Engineer: The starting design is a 66-residue minibinder against the protein-export protein SecB from Fokinia.

The target sequence is: MENSDKATSSLEGQQVPVLEVQFQFLKDLSFESNGHYISSESPIQQDIRVSFDVNVVVFDVRNTYDVVLNCKVESMFKEQLVFVVELQYCARITIAEHVSEQDREIMLFVTTPTLLFPYVRNIVSDVACLGSYPVLLLAPFDFAALYARKKSE

The binder starts as: QRFRSREEMLRALREFLERYKAEGKDEEAAERVRAQLEANAGKPPDYPPAFLMPKEMAEAFLRFLQ

How does it sit?

Analyst: All structures and binding outcomes here are computational estimates, and none has been measured. A short binder strand lies along a target strand, with binder Pro49, Phe51 and Met53 making backbone hydrogen bonds to target Ala139, Leu137 and Val135, respectively. Nearby, binder Pro48 rests on a hydrophobic patch of the target, and binder Asp46 forms a salt bridge with target Arg149. The binder's helices add contacts around this strand.

Engineer: The first candidate combines F51L and F61L. Binder Phe51 bonds to the backbone of target Leu137, and Phe61 packs against that same leucine. What happens?

Analyst: Predicted binding is sharply reduced, and no reliable pose emerges. Leucine can still make backbone bonds, so the lost aromatic bulk may matter, though the two effects can't be separated. The starting design remains the current lead.

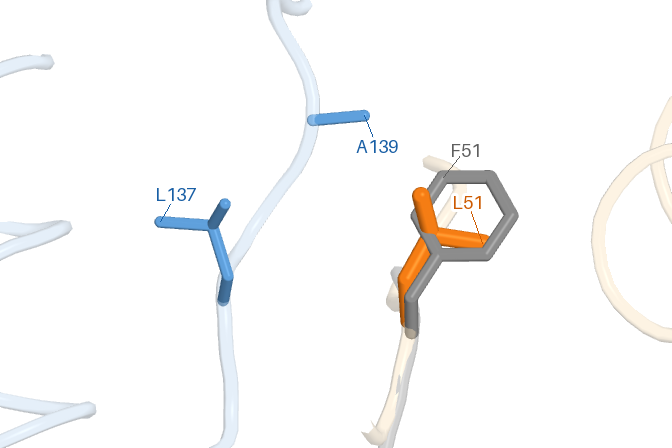
Close-up of F51L near target Leu137 and Ala139, with the old side chain gray, the new one orange and target residues blue. Here and below, any dashes link polar atoms that lie close in one sampled model; the text goes by what most predictions agree on, which may be fewer bonds.

Engineer: What about R32H with M53R? Binder Arg32 hydrogen-bonds to target Ser42 and touches Ile44, while binder Met53 pairs with the backbone of target Val135.

Analyst: The pair is expected to hurt badly, leaving the binder's placement uncertain. Histidine may fall short of the target loop, or arginine may bring charge into nonpolar surroundings. Neither replacement is kept.

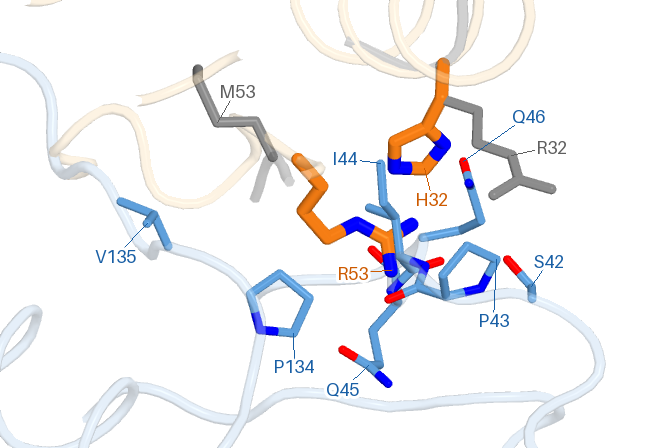
R32H and M53R laid onto the earlier pose, near target Ser42, Ile44 and Val135.

Engineer: Take D46E and F51P. Binder Asp46 contacts target Ala145 and Arg149, and binder Phe51 has its backbone bond to target Leu137.

Analyst: Predicted binding falls steeply, with no dependable pose, so the current lead stands. Proline lacks the backbone NH used in strand pairing, which makes it the likelier cause. Glutamate keeps the charge, but its own effect is unknown.

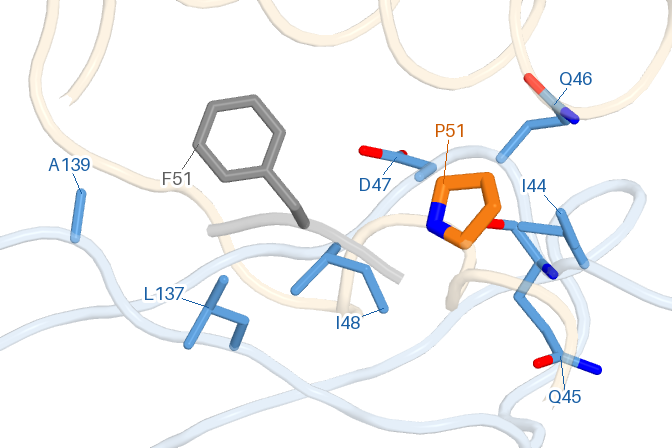
F51P laid onto the earlier pose, with target Leu137, Ala139 and the stretch from Ile44 to Ile48.

Engineer: How do P48V and L62Q fare? Binder Pro48, in a loop, lies against target Val50, Phe52 and Phe141. Leu62, in the binder's third helix, has no regular target contact.

Analyst: Predicted binding is improved, and this candidate becomes the current lead. Val48 covers the same patch, while Gln62 stays off the target. Binder Lys55 loosens from target Val135, and binder Arg2 comes near the like-charged target Arg121. Valine may fit the patch better or free the loop, but the credit belongs to the pair.

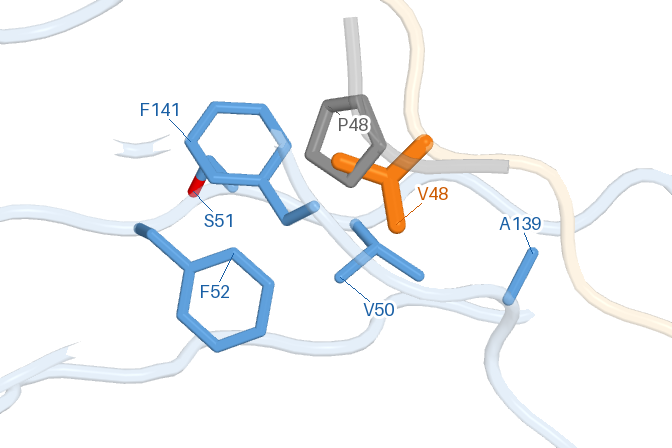
P48V beside target Val50, Phe52 and Phe141.

Engineer: Next come A50K and L52Y, both in the binder strand. In the current lead, Ala50 touches target Ile48, and Leu52 nestles among target Gln46, Ile48, Pro134 and Leu136.

Analyst: Together they are expected to hurt greatly, and the binder has no convincing placement. Both side chains are larger and more polar than before, so either could disrupt this largely hydrophobic spot.

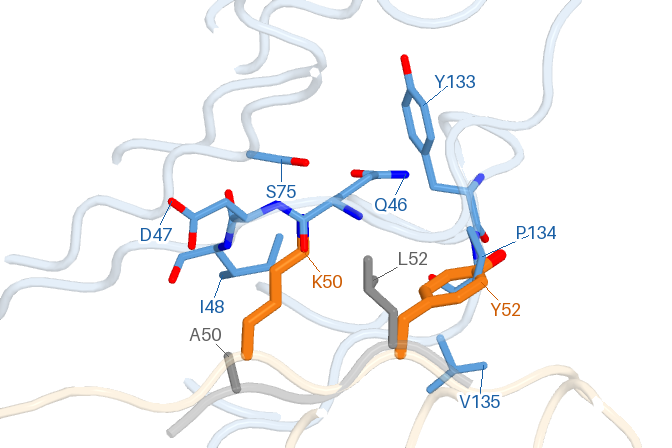
A50K and L52Y laid onto the earlier pose, near target Gln46, Ile48 and Pro134.

Engineer: And E27P? Glu27 is in the binder's second helix, without a lasting target contact.

Analyst: Predicted binding is essentially unchanged, and the replacement isn't adopted. Pro27 also stays clear of the target, and binder Arg2 moves away from target Arg121. Proline often disrupts helices, but this position seems to tolerate it.

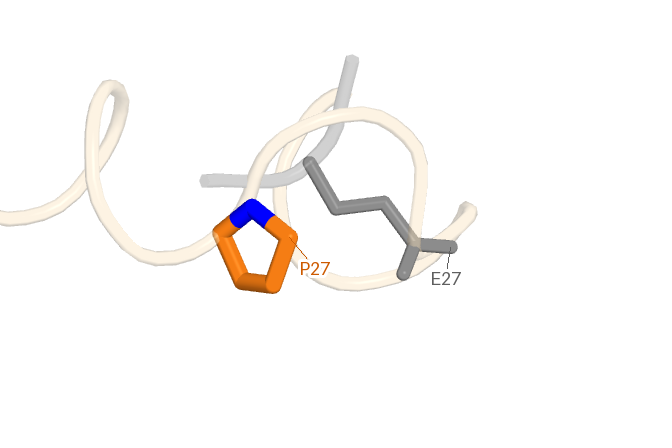
E27P, with no target residue near enough to be drawn.

Engineer: R34L is in the same helix, where binder Arg34 likewise has no steady partner on the target.

Analyst: It is expected to make little difference. Leu34 finds no partner either, so the added hydrophobicity probably has no target surface to cover. The current lead stays.

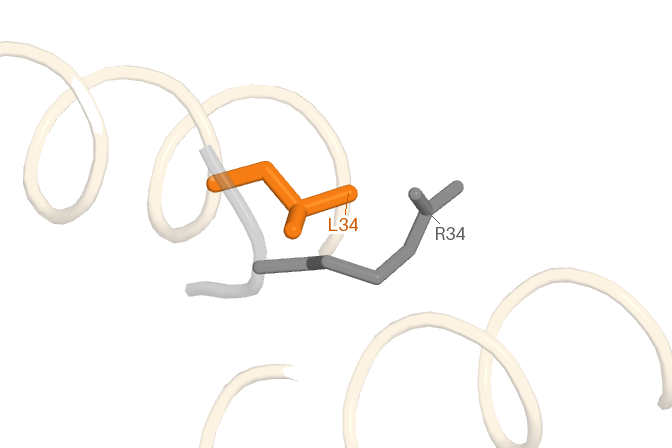
R34L, with no target residue within drawing range.

Engineer: What does A50L do alone, where the binder's small Ala50 meets target Ile48?

Analyst: Predicted binding is heavily reduced, and the pose becomes unreliable. Leucine is nonpolar, so crowding is the likely problem. That would also fit the earlier candidate with lysine here, and alanine stays.

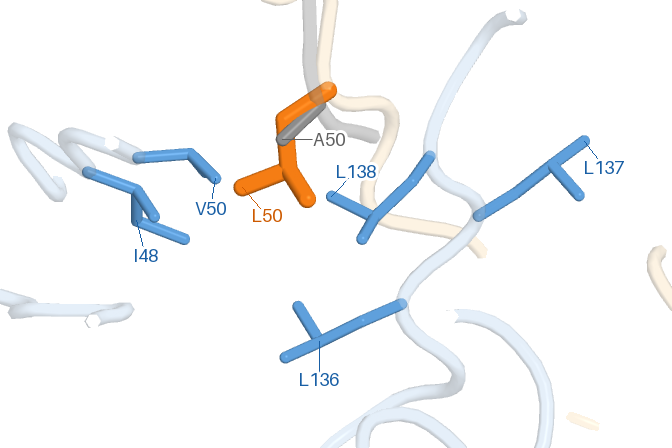
A50L among target Ile48, Val50, Leu136 and Leu138.

Engineer: F51Y adds a hydroxyl to binder Phe51, whose backbone pairs with target Leu137. How does that go?

Analyst: It is expected to hurt, so it is set aside. Tyr51 keeps the backbone bond, and binder Arg6 gains a hydrogen bond to the backbone of target Pro140. Binder Leu52 loses target Pro134, however, and binder Arg2 leaves target Arg121. The hydroxyl may disturb packing around the strand.

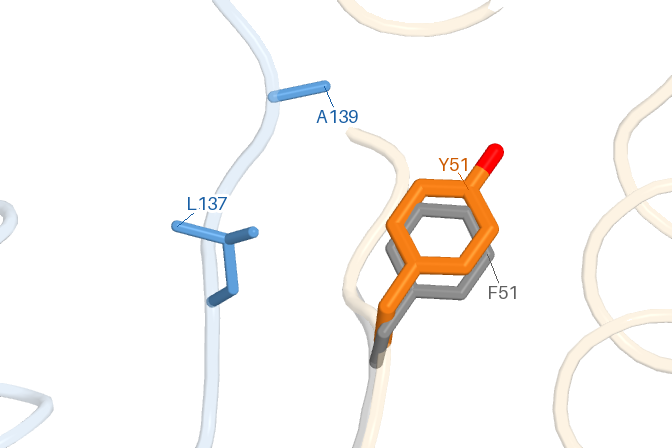
F51Y next to target Leu137 and Ala139.

Engineer: Consider A58K. Ala58, in the binder's third helix, rests against target Val135.

Analyst: Predicted binding is reduced, and the current lead holds. Lys58 still touches that valine, and binder Arg2 again parts from target Arg121. The contacts don't explain the decline, although a long, charged side chain may suit this nonpolar spot poorly.

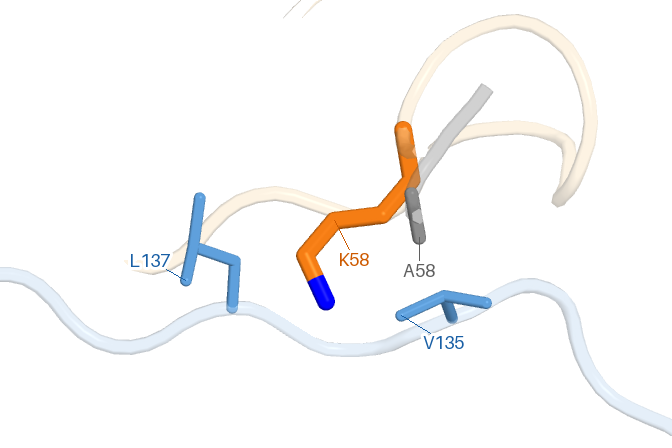
A58K beside target Val135 and Leu137.

Engineer: What about K55R, given that binder Lys55 now only grazes target Val135?

Analyst: Predicted binding stays about level, so lysine remains. Arg55 brushes the valine just as lightly, and the approach of binder Arg2 to target Arg121 disappears. One long, positive side chain seems as acceptable as the other.

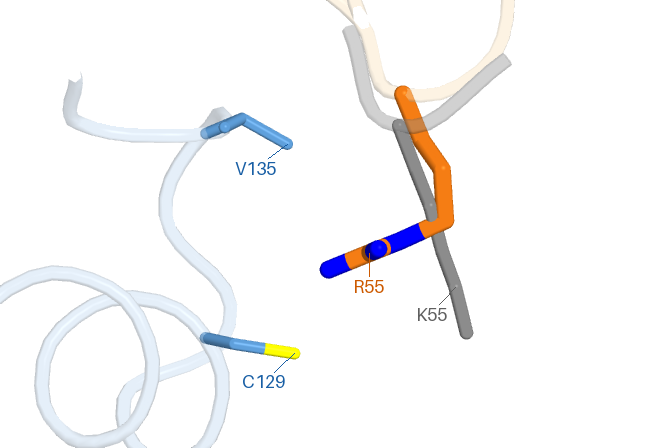
K55R near target Cys129 and Val135.

Engineer: R2M replaces binder Arg2 itself, whose positive charge lies close to target Arg121 in the current lead.

Analyst: It is expected neither to help nor to hurt appreciably, and it isn't carried forward. Met2 removes the like-charge pairing and just skims target Pro118. Any repulsion there probably costs little.

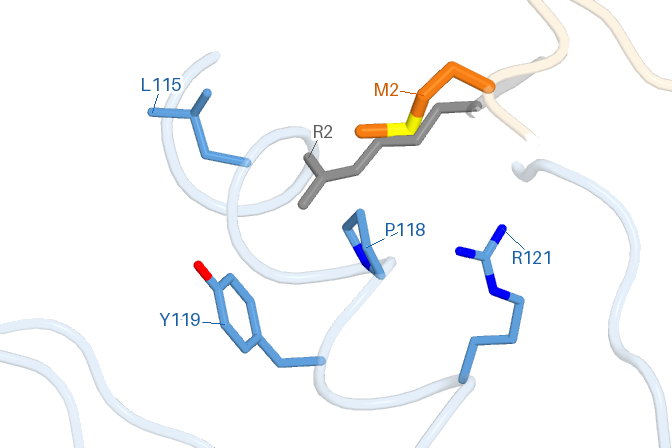
R2M near target Pro118 and Arg121.

Engineer: Now P49G. Binder Pro49, just before the strand, both packs on target Ala139 and bonds to its backbone.

Analyst: Predicted binding is greatly improved, making this the current lead. Gly49 keeps the backbone bond but gives up the packing. Binder Phe3, Arg6 and Met53 now settle against target Pro140, Ala139 and Leu137, respectively. Binder Phe61 loses target Leu137, and binder Arg2 leaves target Arg121. Removing the rigid ring plausibly gives the binder room and flexibility to seat itself better.

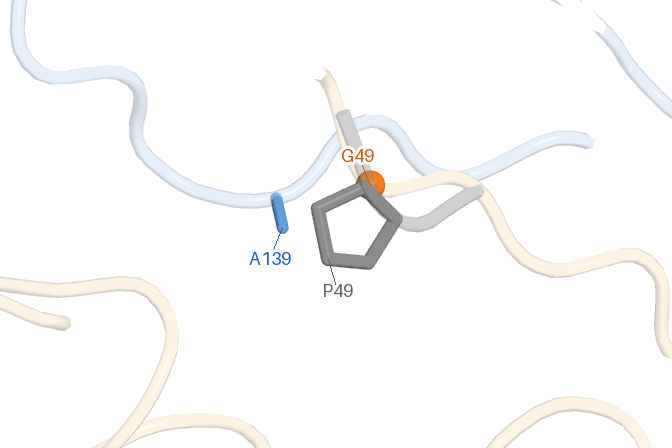
P49G beside target Ala139.

Engineer: On that background, what does F51S do? Binder Phe51 still pairs with the backbone of target Leu137.

Analyst: Serine is expected to hurt, so phenylalanine stays. The backbone bond survives, but binder Arg32 loses its contact with target Ile44. Since tyrosine also keeps that bond and fares worse in the predictions, the nonpolar ring may help hold the binder's shape.

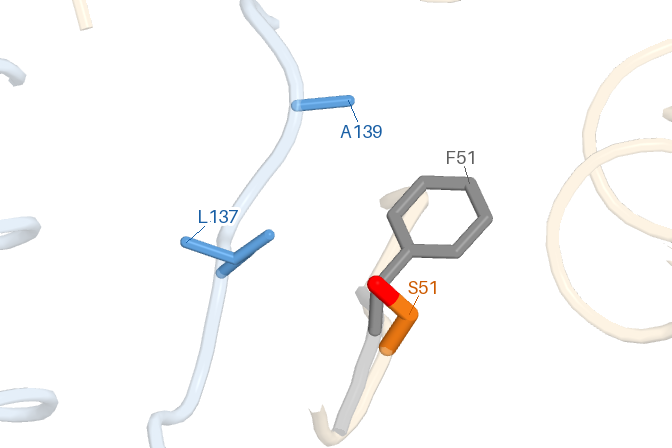
F51S near target Leu137 and Ala139.

Engineer: Another candidate joins V48Q and K55P. Binder Val48 covers target Val50, Phe52 and Phe141, and in the current lead binder Lys55 rests on target Val135.

Analyst: Predicted binding is much reduced, and both replacements are dropped. Gln48 keeps the patch contacts and adds hydrogen bonds to the backbone of target Ser51 and Phe52, while Pro55 still touches target Val135. Binder Pro45 shifts from target Ala145 to Asp142, binder Ala50 gains target Leu138, and binder Phe3 loses target Pro140. Burying a polar amide may cost more than its bonds return, or proline may disturb the third helix.

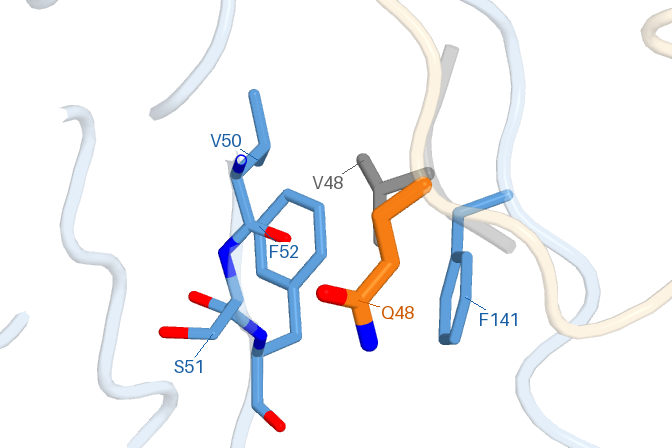
V48Q with target Val50, Ser51, Phe52 and Phe141.

Engineer: And Y47W, where the binder's loop residue Tyr47 makes only glancing contact with target Phe141?

Analyst: Predicted binding is about the same, so the current lead is retained. Trp47 engages that phenylalanine no more closely, and binder Pro45 loses target Ala145. The larger ring apparently finds little extra surface.

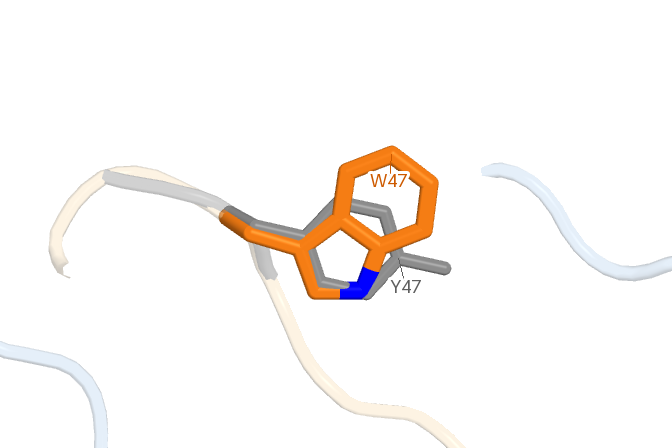
Y47W, with no target residue close enough to be shown.

Engineer: Which design comes out best overall?

Analyst: The one carrying P48V, L62Q and P49G. Its predicted binding is far better than that of the start, and its interface is modelled with confidence.

Its sequence is: QRFRSREEMLRALREFLERYKAEGKDEEAAERVRAQLEANAGKPPDYVGAFLMPKEMAEAFQRFLQ

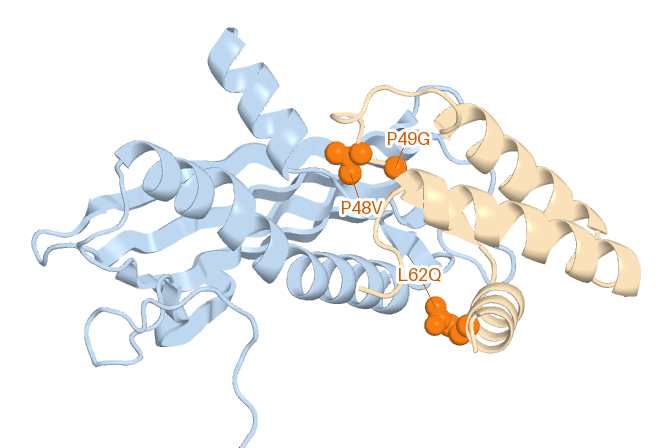
The whole final complex, with the target pale blue, the binder pale orange and side chains that differ from the start as orange spheres.

Engineer: So what does this target want from a binder?

Analyst: The predictions favor backbone pairing from binder positions 49, 51 and 53 to target Ala139, Leu137 and Val135. Along that stretch, they prefer glycine to proline at 49, small alanine at 50 and phenylalanine at 51. Binder Leu52 and Met53 supply hydrophobic packing, though neither is replaced alone.

Around the strand, the best design places nonpolar Val48 on target Val50, Phe52 and Phe141, and small Ala58 on target Val135. Binder Met9 covers target Leu137, Ala139 and Pro140, binder Arg32 meets the target loop at Ile44, and acidic binder Asp46 pairs with target Arg149.

The predictions argue against bulk at binder position 50, tyrosine or serine at 51, and lysine at 58. Proline within the strand and a polar residue at 48 also look risky, though that evidence comes from paired replacements. The single replacements at peripheral binder positions 2, 27, 34, 47 and 55 offer no clear predicted gain, so the fit of the strand and the loop leading into it appears to matter most.